Designing a minibinder against adenosylcobinamide kinase

The target is adenosylcobinamide kinase from Actinomycetes, an enzyme of vitamin B12 synthesis, or possibly one domain of it. Its site centres on two largely hydrophobic strands, L96–T100 and E134–V138, flanked by helices and loops.

Target sequence: MRYLATSVPDPADLDFAERIAKHRDRRPGSWTVVESADPATVLRGPAFDGATLVDDIGTWLTARIDARDAWESPRGTVTPDTDALVAAVAAYPRRLIIVTPEVGMGVVPATRSGRLFRDEIGTLNQRLAHTCDEAFLVVAGLPLRLK

The starting binder has 87 residues. It threads its own strand between those two and rests its second and third helices alongside.

Starting binder: QTEEERRRNRKFLFFNPPSPEEFETEEEREEWEEQHERFIEAIMEIVEEDEEEEGEDMDEEEVEEENEELIEAFEEIGEKWREKRNQ

Predicted starting complex, target first:
Amino acid sequence: MRYLATSVPDPADLDFAERIAKHRDRRPGSWTVVESADPATVLRGPAFDGATLVDDIGTWLTARIDARDAWESPRGTVTPDTDALVAAVAAYPRRLIIVTPEVGMGVVPATRSGRLFRDEIGTLNQRLAHTCDEAFLVVAGLPLRLK
Amino acid sequence: QTEEERRRNRKFLFFNPPSPEEFETEEEREEWEEQHERFIEAIMEIVEEDEEEEGEDMDEEEVEEENEELIEAFEEIGEKWREKRNQ
């Protein structure tokens, strides 16, 4: 099993390294863990002999918006990044598990950055669901098969 | 790809509840992270068990049985999450 952790170091978060270590210690020792992974890049590289888990798309998208300094930018500014991810997922030849936040049923966020994230992740999630073979919505701790 | 290869190489998308925008306490953050970790571990346990059972010689009947086992495992995970949320 290859595990892609998508969180990116935050210089202002002094506890980041400690949280990564705790997260790593909970996983089986036989797993290959890639910290601060960019799945759009990793999935275009050599295929892993086994399953790959991407955890998660929400953290990844936040990091892409941060990297472009795009929280004040128009919707669509991160489309090159999300296009690359969708293409990488579609082309990847081995077993893949992707975790992403569901945001379509919630209250509209009060902040501009919250609304931007909701719109961007919602669009990306629709594309990922189309690309993947199976999709599940977890509601109240229950998995609901969507396709 | 063959039917067996497509099943072996399936791509899954799991929609998880979003985290709160902010946590009021460090304990709330830690509880959310623990729940998320248990969810990840359960998914990975299912995938690893499914991978180990998928030998090169699986037939159509074995594939159907593994699909049912996977669905049952997710239902069990959901029940465990409900129990914890009710406590």
């Amino acid at each position: 099993m290859r595990y892609l952790a998508t969180s990116v170091p935050d210089p202002a978060d002094l506890d980041f390294a400690e949280r990564i270590a705790k997260h790593r210690d909970r996983r089986p020792g036989s797993w290959t863990v890639v910290e601060s992974a960019d799945p759009a890049t990793v999935l275009r590289g050599p295929a892993f002999d086994g399953a790959t888990l991407v955890d998660d798309i929400g953290t990844w998208l936040t990091a892409r918006i941060d990297a472009r300094d795009a929280w004040e930018s128009p919707r669509g500014t991160v489309t090159p990044d999300t296009d690359a991810l969708v293409a990488a997922v579609a082309a990847y030849p081995r077993r893949l598990i992707i975790v992403t936040p569901e945001v379509g049923m919630g209250v509209v966020p009060a902040t501009r950055s919250g609304r931007l994230f909701r719109d961007e992740i919602g669009t990306l999630n629709q594309r990922l669901a189309h690309t993947c073979d199976e999709a599940f919505l977890v509601v109240a701790g229950l998995p609901l098969r969507l396709k | 790809q063959t039917e067996e290869e497509r099943r072996r190489n399936r791509k899954f998308l799991f929609f998880n509840p979003p985290s709160p925008e902010e946590f009021e306490t460090e304990e709330e953050r830690e509880e959310w992270e623990e729940q998320h970790e248990r969810f990840i571990e359960a998914i990975m346990e299912i995938v690893e068990e499914d991978e180990e059972e998928e030998g090169e010689d699986m037939d159509e009947e074995e594939v159907e049985e593994e699909n049912e086992e996977l669905i049952e495992a997710f239902e069990e995970i959901g029940e465990k999450w409900r129990e914890k949320r009710n406590q």

Nothing here is measured in a lab: the structures are computed, and a prediction model's interface score decides each outcome. Every candidate is made from the running best and compared with it. Mutations are always in the binder, and target residues are identified as such.

1. What does F12I do? F12, in the binder's strand, lies against target I97, E134 and F136. Result: Predicted affinity is essentially unchanged, and the mutation is dropped. Isoleucine loses I97 but keeps the backbone hydrogen bonds to target L96 and I98, which may matter more than the ring.

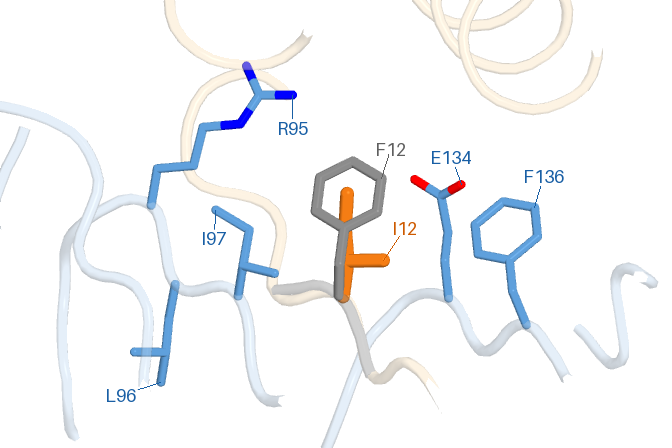
F12I near target I97, E134 and F136, with the old side chain gray, the new one orange and target residues blue. Throughout, dashed lines are the polar contacts of just the one model drawn; a bond that most other predictions lack is treated as absent in the text.

2. How do L13Y, N16T, H36F and E48Y fare together? Strand residue L13 sits among target I98, L128 and A129, and N16 touches target V99. In the second helix, H36 hydrogen-bonds to target D55, while E48 has no stable partner. Result: The candidate ties with the running best and is set aside. The binder shifts and Y13 hydrogen-bonds to target N125, but the D55 bond disappears, so gains and losses may cancel.

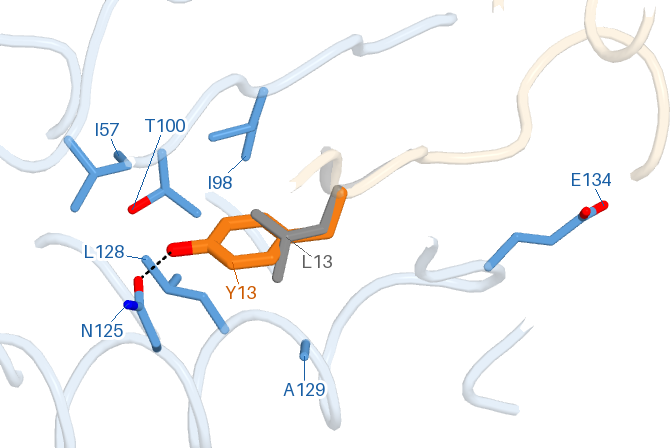
L13Y among target I98, T100, N125 and L128.

3. What follows from E51G and E79K? E51, in the second helix, grazes target G50, A51 and R95; E79, in the third, has no lasting contact. Result: The modelled interface is no better or worse, and neither is kept. Neither new residue engages the target, which suggests both positions are peripheral here.

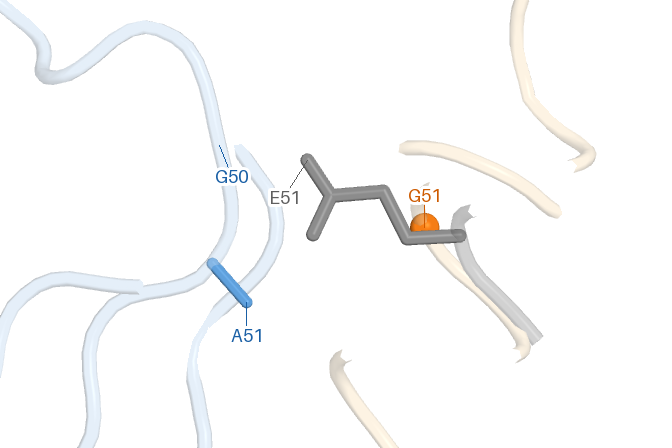
E51G beside target G50 and A51.

4. What about F74I and R82N in the third helix? F74 rests on target P143, and R82 brushes target A140. Result: The score is level, so the starting design stays. Isoleucine still covers P143, apparently well enough, and N82 hydrogen-bonds to the A140 backbone without evident benefit.

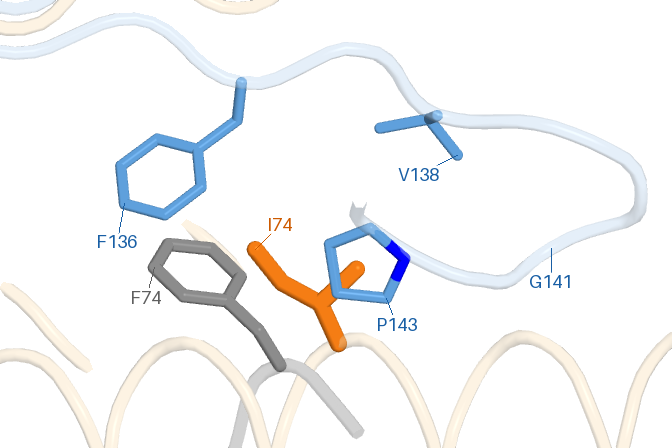
F74I near target F136, V138 and P143.

5. How do R10H and K11Y affect the start of the strand? R10 forms a salt bridge with target E134, while K11 hydrogen-bonds to the backbone of target V89, A90 and Y92. Result: Predicted binding holds steady, and both are discarded. The pairing slips by one residue: H10 takes roughly the place of K11, and Y11 that of F12. The site seems to accept more than one strand alignment.

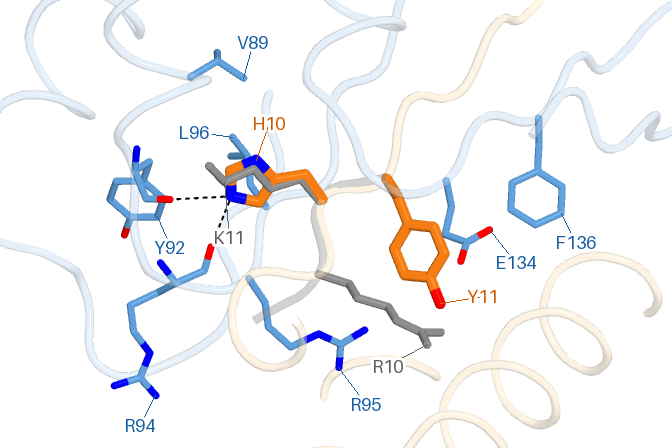
R10H and K11Y near target Y92, L96, E134 and F136.

6. What happens with P17L? P17, at the strand's far end, only skims target V138. Result: The mutation is predicted to improve binding and enters the running best. L17 contacts target E102 and L137 and pairs its backbone with V138. Unlike proline, leucine has a backbone NH to donate, which probably helps extend the strand pairing.

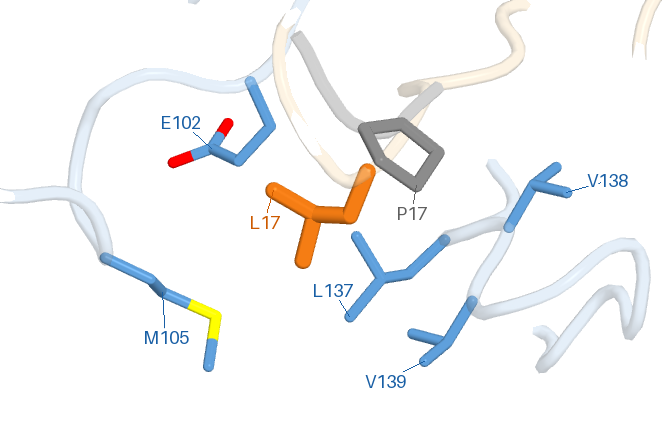
P17L near target E102, L137 and V138.

7. What does N16M do alone? N16 now meets the target through backbone hydrogen bonds to T100 and E102. Result: No real change in affinity is predicted, and it is left out. Methionine keeps those bonds and adds hydrophobic contact with target V99 and V138, apparently too little to matter alone.

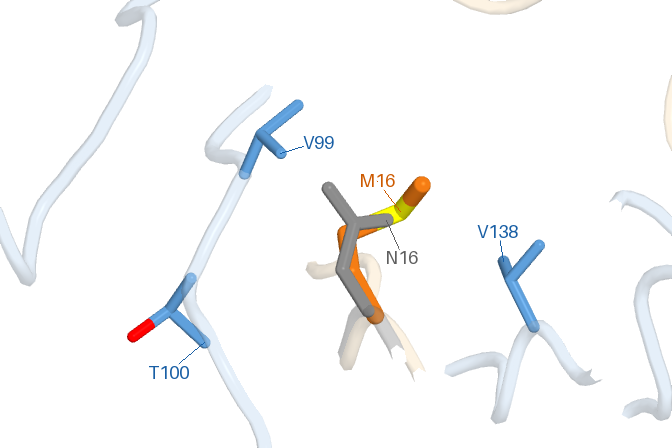
N16M beside target V99, T100 and V138.

8. What if N16M comes with K11R, E41F and E48D? K11 lies against target V89, Y92, L96 and C132, and N16 pairs with target T100 and E102. In the second helix, E41 grazes target R26 and W31, and E48 touches target M1. Result: Predicted affinity increases, and all four are carried forward. R11 adds a salt bridge to target D133, while D48 forms one with target R26 and hydrogen-bonds to W31. F41 nestles among target F16, R19, I20, H23 and W31, a patch that should suit a ring better than a carboxylate. No single mutation can be credited, though N16M was neutral by itself.

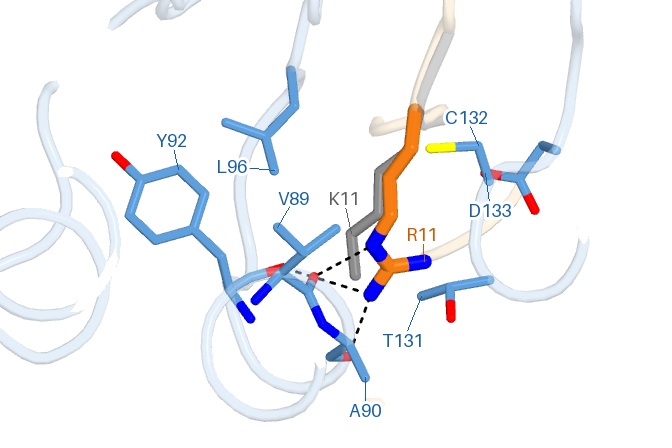
K11R near target V89, A90, C132 and D133.

9. What comes of L13Q and I71M? L13 occupies the pocket of target I98, L128, A129 and C132. I71, in the third helix, meets target E134, F136 and R145. Result: The modelled interface improves, giving a new running best. The binder shifts and its strand moves by one residue. Q13 now hydrogen-bonds to target R95 and E134, F14 inherits the pocket, and F12 takes the former place of R11. M71 reaches target P143 and L144. The new alignment may match polar and hydrophobic side chains better to their surroundings, but the two mutations are not tested separately.

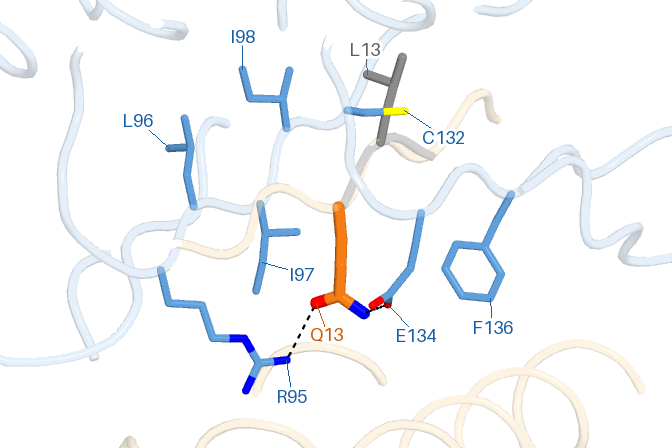
L13Q near target R95, L96, I98 and E134.

10. How do F15Y and W81L compare? Strand residue F15 lies on target I97, V99 and F136, and W81, in the third helix, covers target G141. Result: The pair is expected to hurt binding and is rejected. Y15 loses V99, L81 leaves the target, and the third helix loses contacts with target R145. A hydroxyl in hydrophobic surroundings, the missing tryptophan ring, or both could be responsible.

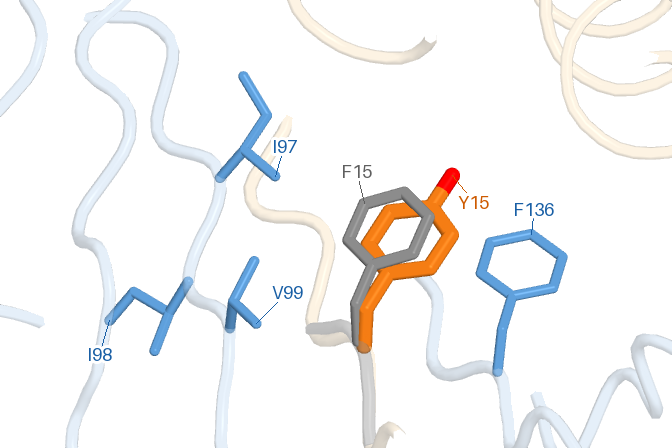
F15Y against target I97, V99 and F136.

11. What is the effect of F12R? F12 now sits among target V89, L96, I98, L128, T131 and C132. Result: The candidate scores about the same, and F12 stays. Arginine gives up I98 and L128 but gains a salt bridge to target D133 and hydrogen bonds to the A90 and T131 backbones. These polar contacts plausibly offset the lost packing.

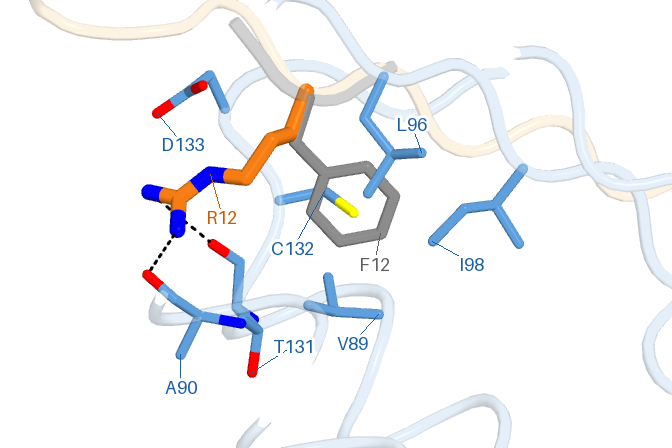
F12R near target V89, A90, T131 and D133.

12. What does F14I change? F14 fills the pocket lined by target I98, T100, N125, L128, A129 and C132. Result: Predicted affinity barely moves, and the mutation is not kept. Isoleucine touches only target T100, C132 and A135 but preserves the backbone pairing, so a smaller hydrophobic residue seems sufficient.

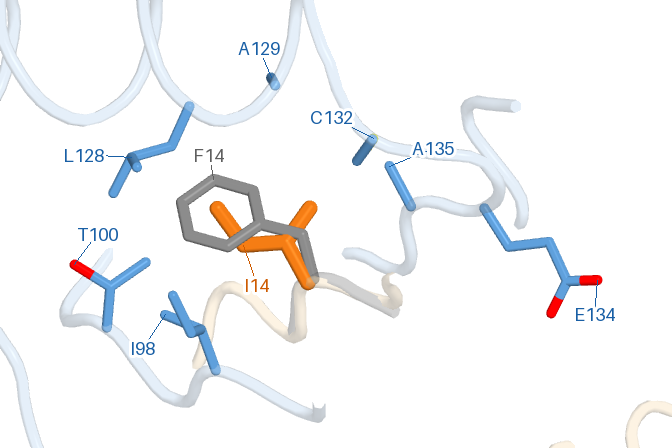
F14I among target T100, L128, C132 and A135.

13. What about D48N with E64D? D48 hydrogen-bonds to target W31, and E64, in the third helix, forms a salt bridge with target R145. Result: The modelled interface is comparable, and neither is adopted. N48 keeps the W31 bond, while the shorter D64 loses its bridge. Neither the charge at 48 nor that bridge looks essential.

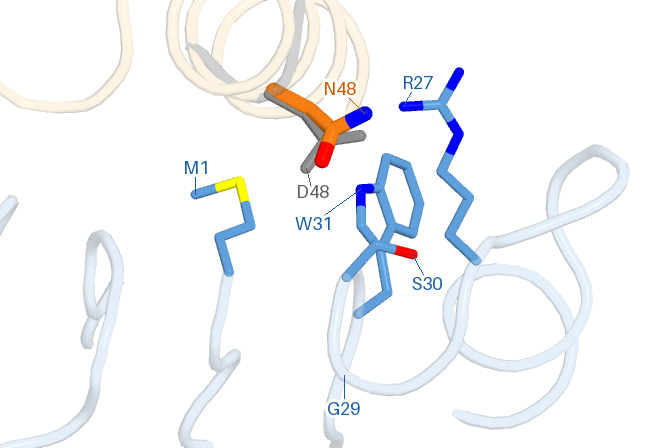
D48N near target M1 and W31.

14. How does N9F fare? N9, in the first helix, lightly brushes target P93, R94 and R95. Result: It is expected neither to help nor to hurt, and N9 remains. The ring makes the same glancing contacts, presumably finding no pocket to fill.

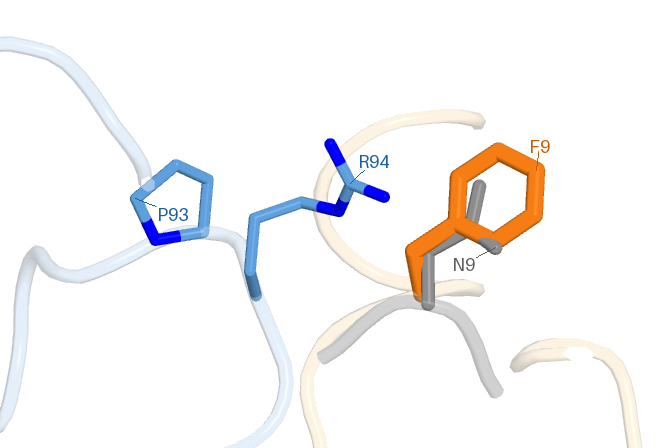
N9F beside target P93 and R94.

15. What do P18L and V47E do? P18, just past the strand, touches target V138. V47, in the second helix, sits against target M1, R95 and I97. Result: Predicted affinity decreases sharply, and both are rejected. E47 forms a salt bridge with R95 but brings a charge against hydrophobic M1 and I97. L18 pairs with the V138 backbone and reaches target M105 and V139, rearranging the strand's end. Burying the charge is a plausible cause, though losing the proline could also be costly.

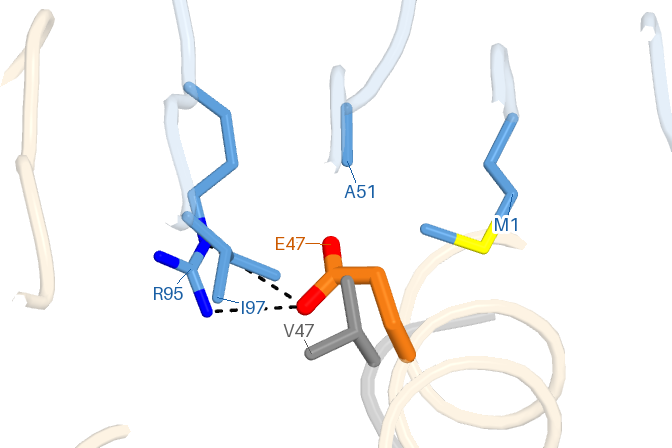
V47E among target M1, A51, R95 and I97.

16. What does the charge reversal R10E do? R10, in the loop before the strand, hydrogen-bonds to the backbone of target V89, A90 and Y92 and touches target P93. Result: Predicted binding is much the same, and the running best stands. Glutamate keeps only the P93 contact; the contacts do not explain why losing those bonds costs so little.

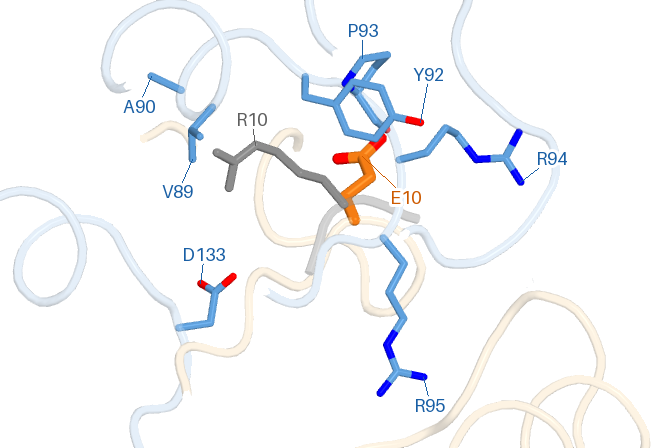
R10E near target V89, A90, Y92 and P93.

The best design overall is candidate 9, carrying K11R, L13Q, N16M, P17L, E41F, E48D and I71M. It is far superior to the start by the score, and its interface is predicted with confidence.

Final binder: QTEEERRRNRRFQFFMLPSPEEFETEEEREEWEEQHERFIFAIMEIVDEDEEEEGEDMDEEEVEEENEELMEAFEEIGEKWREKRNQ

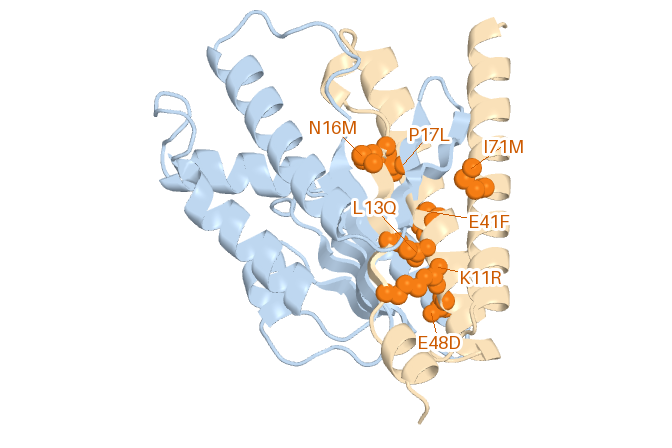
The final complex, with the target pale blue, the binder pale orange and side chains that differ from the start as orange spheres.

The predictions favor a binder whose residues 11–17 pair through the backbone with both target strands, uninterrupted by proline at 17. In the final alignment, positions 14–17 carry hydrophobic side chains, with either phenylalanine or isoleucine acceptable at 14. Position 13 offers a polar side chain to target R95 and E134, and position 12 accepts phenylalanine or arginine.

Around the strand, the favored design has an aromatic at 41 against target F16, I20 and W31, a hydrogen-bonding residue at 48, and hydrophobic residues at 47, 71 and 74. Positions 9, 10 and 64 appear tolerant. The combinations to avoid, both predicted to impair binding, are F15Y with W81L and, above all, P18L with V47E.